Scientist: An arginine stands out on the strand where our 83-residue minibinder meets its target, a BHLH domain-containing protein from Solanaceae.

The target is: MYKRSPLQAQDHVIAERKRREKMGDLFISLSKIVPGLKKLDKSSILGDTIEYMKELQEQVKLLEESKKNIPSALEYNDSNKEHVLGSNKIKVRIMDKSVLINIHCNKQDGMLGRVLVQMEQLHLSVHDMRIMPFGPTNLEISILAQMEDGCCINVHDIVKAIQINILDLVNN

The starting binder is: MSSSEIIENLVIEFKEDGSINLKILPELRKPIKDPEILDEILDLAVKYLGANKEEKKEIIEKIKKEIEKIDDEEFKEIRKKLL

Folding the sequences together gives this model.
């Protein structure tokens, strides 16, 4: 008479071992992904993983803020600028501490004074400013400036300040 | 900081292409005593850009009169050298 081993009991043991192996494999995978692990116990790996995720979230936030300063402005310039299709009246380029600003605007009393005041408020030292007629009612203003010590403004901040304080569409 | 002085010793160049350059001389970074003089000069410069030949002559003379109101002897000496 053949004696069969209980297959259900053996399946349960095998299933439990597979679960333990999967858990171990997951921690091994985390240890390969997370840099600078202090200890290899499960609690330390999870703690370091949480800190690493927080650091990555901060880096994503910083990268998202920096994208506003570079790719969008360059992509708009080629197709629409020569025909004045709207909102793109201001171009700002920053290289190290040098700032180049181009403004296309209507002639307005007190405009140049406001431009100089705004540059000072942004902590930009103007070296040269060229004003050129652009049609009968418009100007092109080109500004070469230097960032003052401790100035950390970006392109978006300069464009926004010029739009609000110089190209203010509500009043002028 | 927001009540800062406007510190500019300006050279106004009237270019042959009809443009104007404002250059700031770093060695003469002194406050202009009367900011209304600067505002008037800058507004006259804008009017120059759209003016005819006779009006341009009149505007230049008005600008010279406003510049003479600036009470800064070092500025006056440098202006003589540049003009």
């Amino acid at each position: 008479m053949y004696k069969r081993s209980p297959l259900q009991a053996q399946d349960h043991v095998i299933a439990e071992r597979k679960r333990r192996e999967k858990m171990g494999d997951l921690f091994i995978s985390l240890s390969k992904i997370v840099p600078g692990l202090k200890k290899l116990d499960k609690s330390s790996i999870l703690g370091d993983t949480i800190e690493y995720m927080k650091e990555l979230q901060e880096q994503v936030k910083l990268l998202e803020e920096s994208k506003k300063n570079i790719p969008s402005a360059l992509e708009y310039n080629d197709s629409n600028k020569e025909h004045v299709l709207g909102s793109n009246k201001i171009k700002v380029r920053i290289m190290d501490k040098s700032v180049l600003i181009n403004i296309h605007c209507n002639k307005q009393d007190g405009m140049l004074g406001r431009v100089l005041v705004q540059m000072e408020q942004l902590h930009l030292s103007v070296h040269d400013m060229r004003i050129m007629p652009f049609g009968p009612t418009n100007l092109e203003i080109s500004i070469l400036a230097q960032m003052e010590d401790g100035c950390c403004i970006n392109v978006h901040d300069i464009v926004k300040a010029i739009q609000i304080n110089i190209l203010d569409l509500v009043n002028n | 900081m927001s009540s800062s002085e406007i510190i500019e010793n300006l050279v106004i160049e009237f270019k042959e292409d009809g443009s104007i350059n404002l250059k700031i001389l770093p060695e003469l970074r002194k406050p202009i005593k009367d900011p209304e003089i600067l505002d008037e000069i800058l507004d006259l410069a804008v009017k120059y850009l759209g003016a005819n030949k006779e009006e341009k002559k009149e505007i230049i003379e008005k600008i010279k009169k406003e510049i003479e109101k600036i009470d800064d002897e070092e500025f006056k000496e440098i202006r003589k050298k540049l003009l």

How does the binder engage that site?

Colleague: The arginine is Arg130, and like every residue numbered above 100 here, it belongs to the target. It forms a salt bridge with binder Asp17 and a hydrogen bond with Ser19. The binder's third strand pairs with the backbone of Met129 and Ile131, while its first helix rests against Leu112. All structures and outcomes are computed, not measured, with each effect inferred by comparing predicted interfaces.

Scientist: Sum up what valine 11 to leucine does to binding.

Colleague: Reduced binding is predicted. This second-strand position has no lasting target contact with either side chain. Ile24 newly meets Leu116 and Leu49 meets Pro133, but those gains don't explain the decline. The starting design remains the current lead.

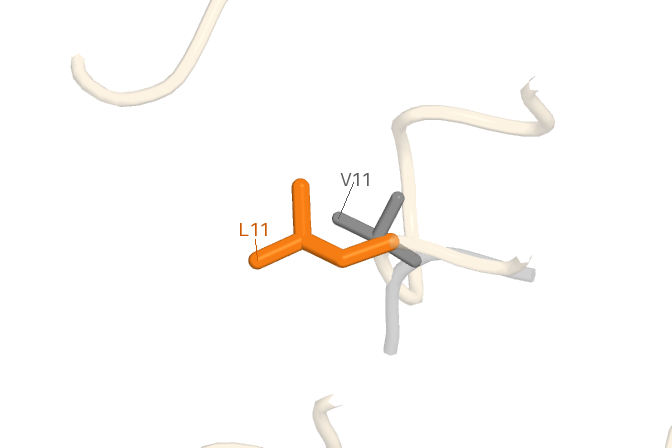
Valine 11 to leucine, old side chain gray and new orange; target residues, otherwise blue, are too distant to appear. The close-ups each come from a single predicted structure, whose polar contacts are dashed; only those that persist from model to model count as bonds in the text.

Scientist: Does isoleucine 41 to valine help or hurt?

Colleague: It helps predicted binding, and this mutant becomes the current lead. The first helix loses a methyl group, but neither residue steadily touches the target, so the contacts offer no reason.

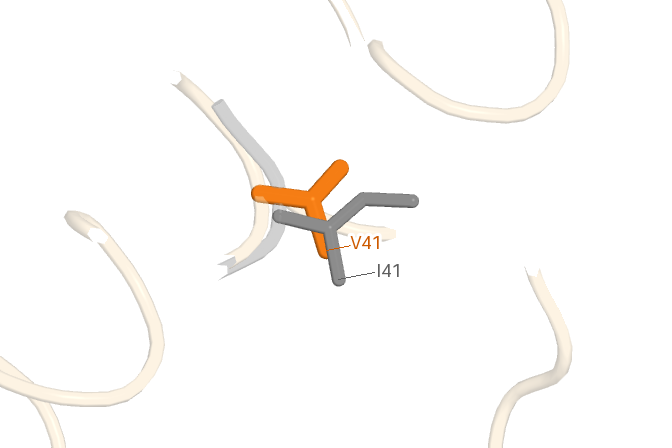
Isoleucine 41 to valine, with no target residue near enough to draw.

Scientist: Might isoleucine 20 to valine bind more poorly?

Colleague: No, similar binding is expected. Both residues hydrogen-bond to Ile131 through the backbone, which probably makes the extra methyl dispensable. The current lead keeps Ile20.

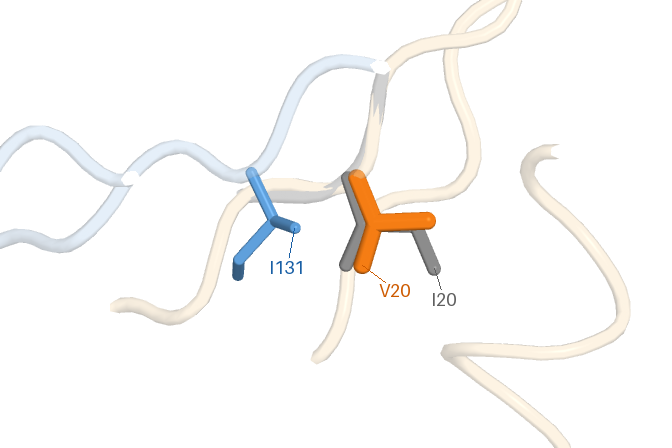
Isoleucine 20 to valine, beside target Ile131.

Scientist: How does asparagine 21 to glutamine look?

Colleague: Unremarkable, with predicted binding about the same, so it isn't kept. Asn21, on the third strand, lies against Arg130, whereas the longer glutamine touches and hydrogen-bonds to Asp128. That seems an even trade.

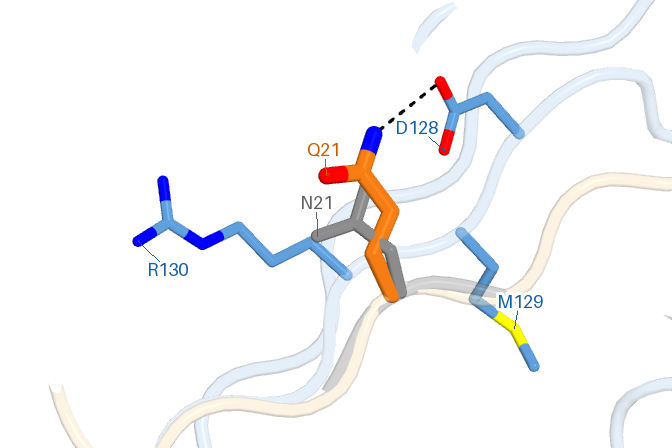
Asparagine 21 to glutamine, with target Asp128, Met129 and Arg130.

Scientist: Quick question: does isoleucine 20 to methionine with leucine 42 to valine improve binding?

Colleague: No, predicted binding is far worse, and the pair is dropped. Ile20 had paired with Ile131, and Leu42 on the first helix had leaned on Leu112; now the binder cannot be placed reliably. Packing between strand and helix may be disturbed, though neither mutation can be blamed alone.

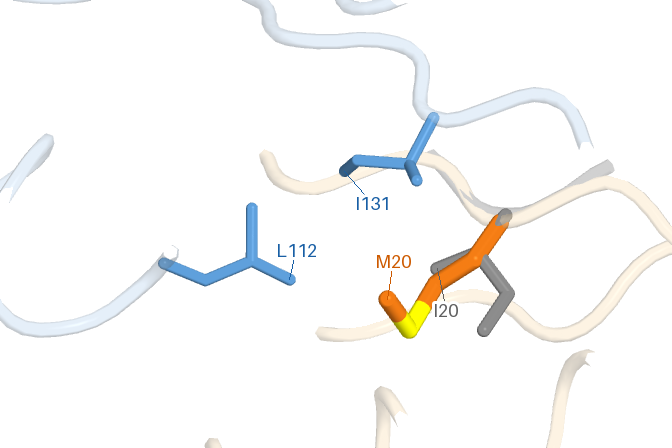
Isoleucine 20 to methionine, with target Leu112 and Ile131.

Scientist: What is the consequence of leucine 10 to isoleucine plus arginine 29 to lysine?

Colleague: Enhanced binding is predicted, and both join the current lead. Position 10, on the second strand, only grazes Leu116 before and after. Loop residue Arg29 hydrogen-bonded to Ser125 in the starting design, but had already lost steady contact, and lysine makes none. The contacts leave this gain unexplained.

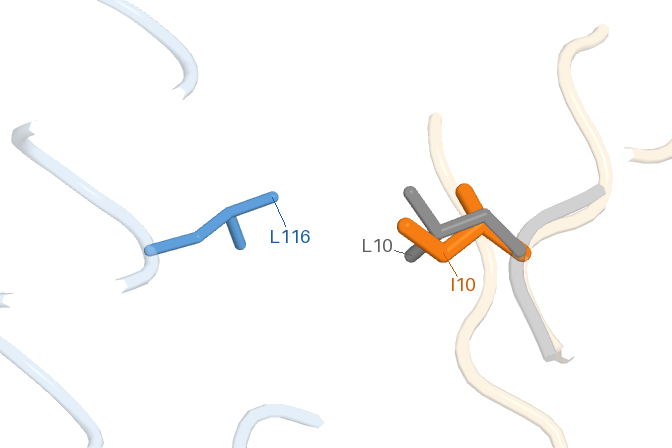
Leucine 10 to isoleucine, near target Leu116.

Scientist: Is arginine 79 to glutamine a help or a hindrance?

Colleague: A severe hindrance in the prediction, so Arg79 stays. The mutation removes a positive charge from the third helix, where neither residue holds a target contact. An effect on the binder's own fold is possible, but the interface doesn't tell us.

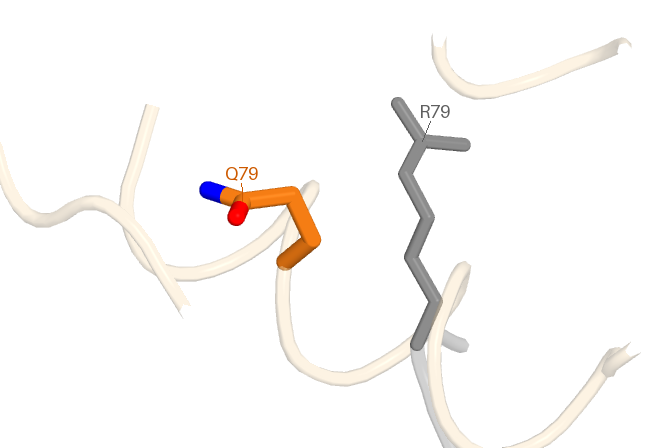
Arginine 79 to glutamine, overlaid, with no target residue close enough to show.

Scientist: Would you expect poorer binding from isoleucine 20 to valine with alanine 45 to valine?

Colleague: No, it is expected to bind better, and becomes the current lead. Val20 preserves the backbone bond to Ile131. On the first helix, Val45 reaches Leu112, where alanine had no stable contact, and elsewhere Ile24 gains contact with His127. Since Val20 alone was neutral earlier, the added hydrophobic packing from Val45 is the likelier cause, though it is never tested alone.

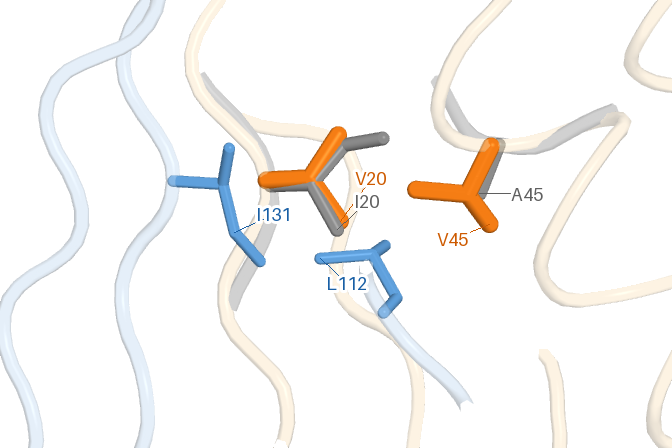
Isoleucine 20 to valine and alanine 45 to valine, with target Leu112 and Ile131.

Scientist: How do asparagine 21 to phenylalanine and leucine 22 to isoleucine look together?

Colleague: Poor; modelled binding deteriorates, and neither is kept. In the current lead, Asn21 hydrogen-bonds to Asp128. The phenyl ring cannot, and lies against Arg130 instead. Ile22 retains leucine's backbone bond to Met129 and its packing with Met129 and Ile131, while Ile24 stops packing against His127. Those losses may matter, but the two mutations' effects can't be separated.

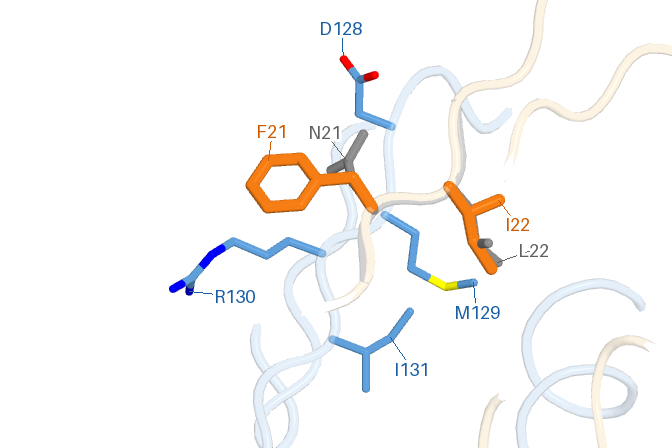
Asparagine 21 to phenylalanine and leucine 22 to isoleucine, along target Asp128 to Ile131.

Scientist: Does aspartate 17 to proline with lysine 23 to phenylalanine make it bind better?

Colleague: No, it is predicted to bind worse, so the current lead stands. Proline removes the loop's salt bridge to Arg130. Phe23 settles against Asp128, whereas lysine only brushed His127. An aromatic ring beside a carboxylate is probably poor compensation for a lost charge pair.

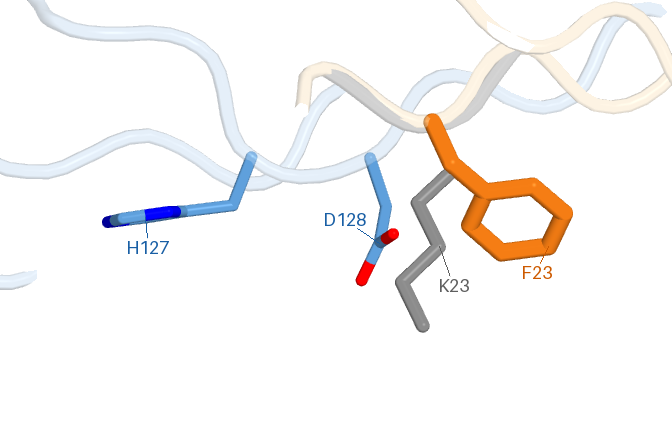
Lysine 23 to phenylalanine, with target His127 and Asp128.

Scientist: Summarise the effect of valine 46 to tyrosine plus leucine 49 to methionine.

Colleague: Greatly reduced binding is predicted, and both are discarded. In the first helix, Val46 touches Lys107 and Leu112; tyrosine keeps Lys107 but exchanges Leu112 for Gln108. Met49 retains leucine's contacts with Ile131 and Leu139 and adds Met132 and Pro133. Touching more residues may not make up for poorer hydrophobic cover on Leu112.

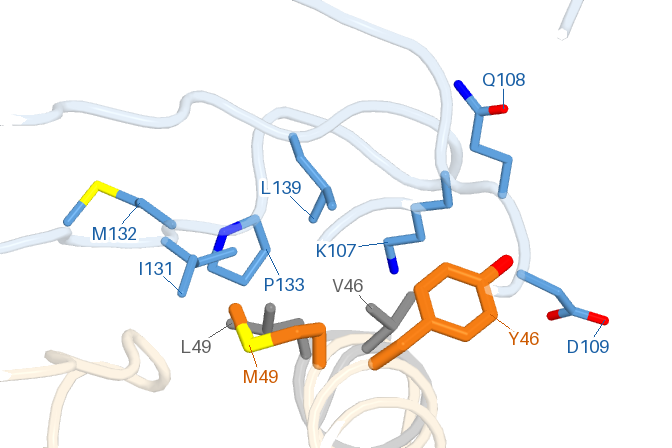
Valine 46 to tyrosine and leucine 49 to methionine, with target residues including Lys107, Gln108, Ile131 and Leu139.

Scientist: Does asparagine 21 to methionine with leucine 42 to asparagine help or hurt?

Colleague: It hurts computed binding and isn't carried forward. Met21 trades the Asp128 hydrogen bond for contact with Arg130. Ser19 also gains packing against Arg130, while Ile24 loses its packing against His127. Asn42 still meets Leu112, but a polar amide presumably suits that greasy side chain less than leucine does.

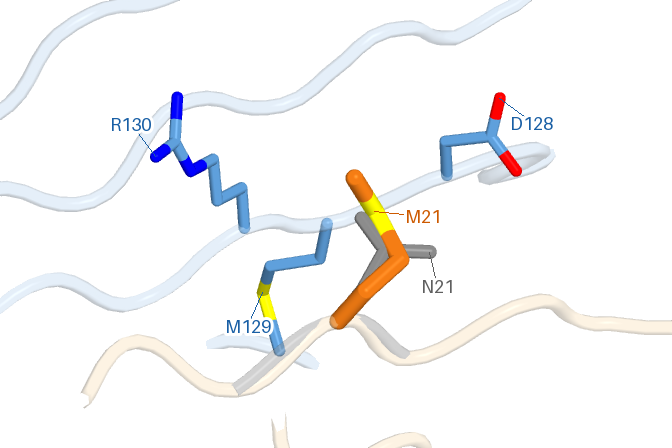
Asparagine 21 to methionine, with target Asp128, Met129 and Arg130.

Scientist: Might valine 20 to leucine with leucine 42 to glycine weaken binding?

Colleague: Yes, much poorer binding is expected, leaving the current lead unchanged. Leu20 keeps the backbone bond to Ile131, and Leu49 picks up Pro133, but Gly42 hardly reaches Leu112. Glycine removes leucine's packing surface and tends to loosen helices, which could account for the drop, although Leu20 may contribute.

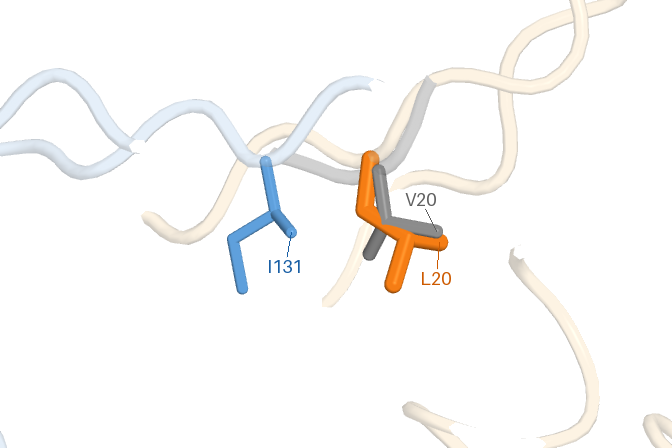
Valine 20 to leucine, beside target Ile131.

Scientist: What is the outlook for serine 19 to tyrosine with valine 20 to methionine?

Colleague: Very poor; predicted binding falls sharply, so neither stays. Ser19 hydrogen-bonds to Arg130 and touches Met132. Tyrosine touches both without that bond, and the Asp17 salt bridge disappears too. Met20 adds packing to its backbone bond with Ile131. The bulky ring may be crowding the arginine away from its polar partners.

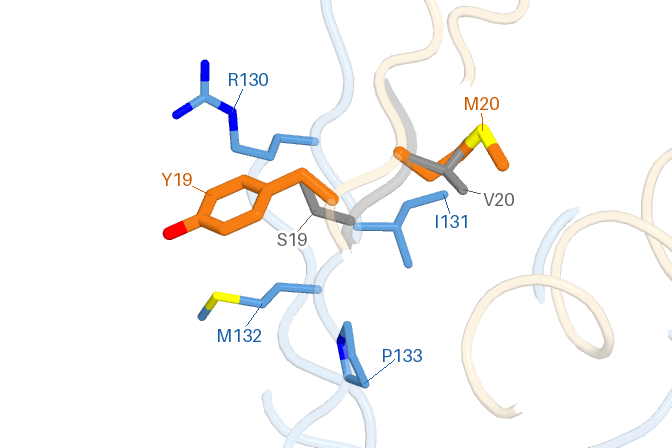
Serine 19 to tyrosine and valine 20 to methionine, along target Arg130 to Pro133.

Scientist: Briefly, does asparagine 21 to isoleucine with isoleucine 24 to asparagine strengthen binding?

Colleague: No, modelled binding is far worse, and the current lead holds. Position 21 loses its bond to Asp128, and position 24 loses its packing with Val126 and His127 and its backbone bond to His127. The binder shifts: Asp17, Ser19 and Val20 give up contacts, Asn9 meets Met132, and Ile10 and Ile12 now pair with Ile131 and Met129. This suggests the original side chains help determine which binder strand docks.

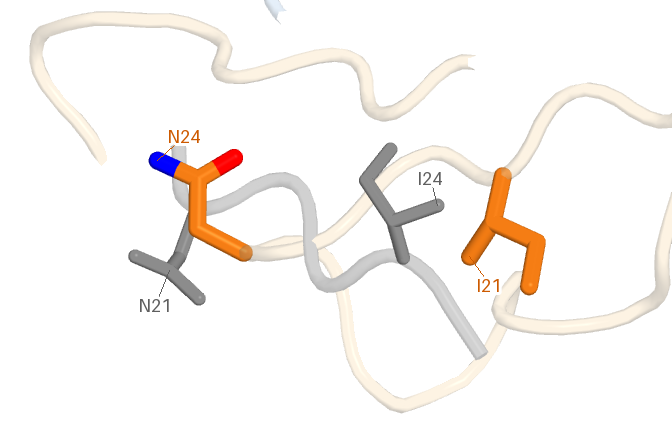
Asparagine 21 to isoleucine and isoleucine 24 to asparagine, overlaid, with no target residue drawn.

Scientist: What follows from leucine 22 to glutamate with leucine 42 to methionine?

Colleague: Greatly reduced binding is predicted, so both leucines stay. Leu22 had paired with Met129 and nestled against it and Ile131, while Leu42 covered Leu112. The mutant has no dependable bound arrangement. Placing a charge against that hydrophobic surface is a plausible cause, but Met42 may share the blame.

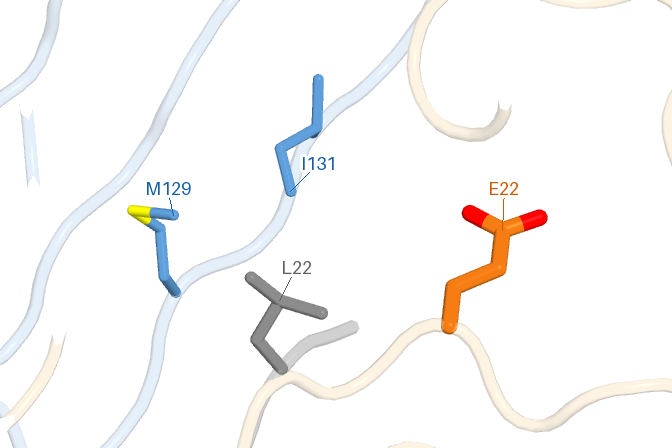
Leucine 22 to glutamate, overlaid, with target Met129 and Ile131.

Scientist: Does isoleucine 24 to valine with leucine 42 to alanine help or hurt?

Colleague: It hurts predicted binding, and is set aside. Val24 keeps Val126 and the backbone bond to His127, but no longer packs against the histidine. Ala42 still touches Leu112, which gains Leu22 as a neighbour but loses Val46. The smaller side chains probably fill the interface less well.

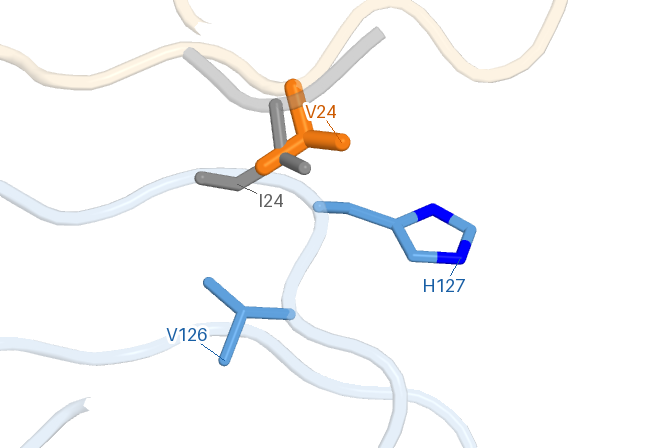
Isoleucine 24 to valine, with target Val126 and His127.

Scientist: Which design comes out best overall?

Colleague: The current lead, carrying Ile10, Val20, Lys29, Val41 and Val45. It is predicted to bind far better than the start, with a confidently modelled interface.

Its sequence is: MSSSEIIENIVIEFKEDGSVNLKILPELKKPIKDPEILDEVLDLVVKYLGANKEEKKEIIEKIKKEIEKIDDEEFKEIRKKLL

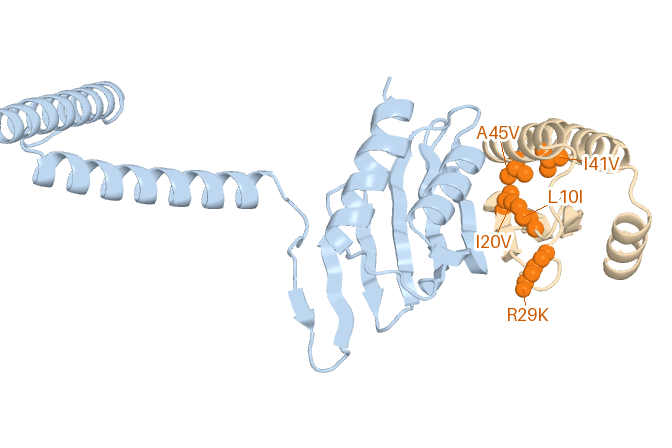
The final complex, with the target pale blue, the binder pale orange and the changed side chains as orange spheres.

Scientist: So what does this target want from a binder?

Colleague: The predictions favor a strand whose positions 20, 22 and 24 pair with the backbone of target Ile131, Met129 and His127. Valine or isoleucine suits 20, with hydrophobic leucine at 22 and isoleucine at 24. The target's charged residues are best met by compact polar partners: Asp17 and Ser19 for Arg130, and an amide at 21 for Asp128.

They also favor aliphatic side chains on the adjoining helix, with Leu42, Val45 and Val46 around Leu112 and Leu49 against Ile131 and Leu139, while Asp43 hydrogen-bonds to the Gly110 backbone.

They argue against shrinking position 42 or making it polar, putting charged or polar residues at 22 or 24, and adding aromatic bulk at 19, 21, 23 or 46, though those warnings all come from paired mutations. Residues without steady target contacts count too, and there the predictions favor keeping Val41 and Arg79.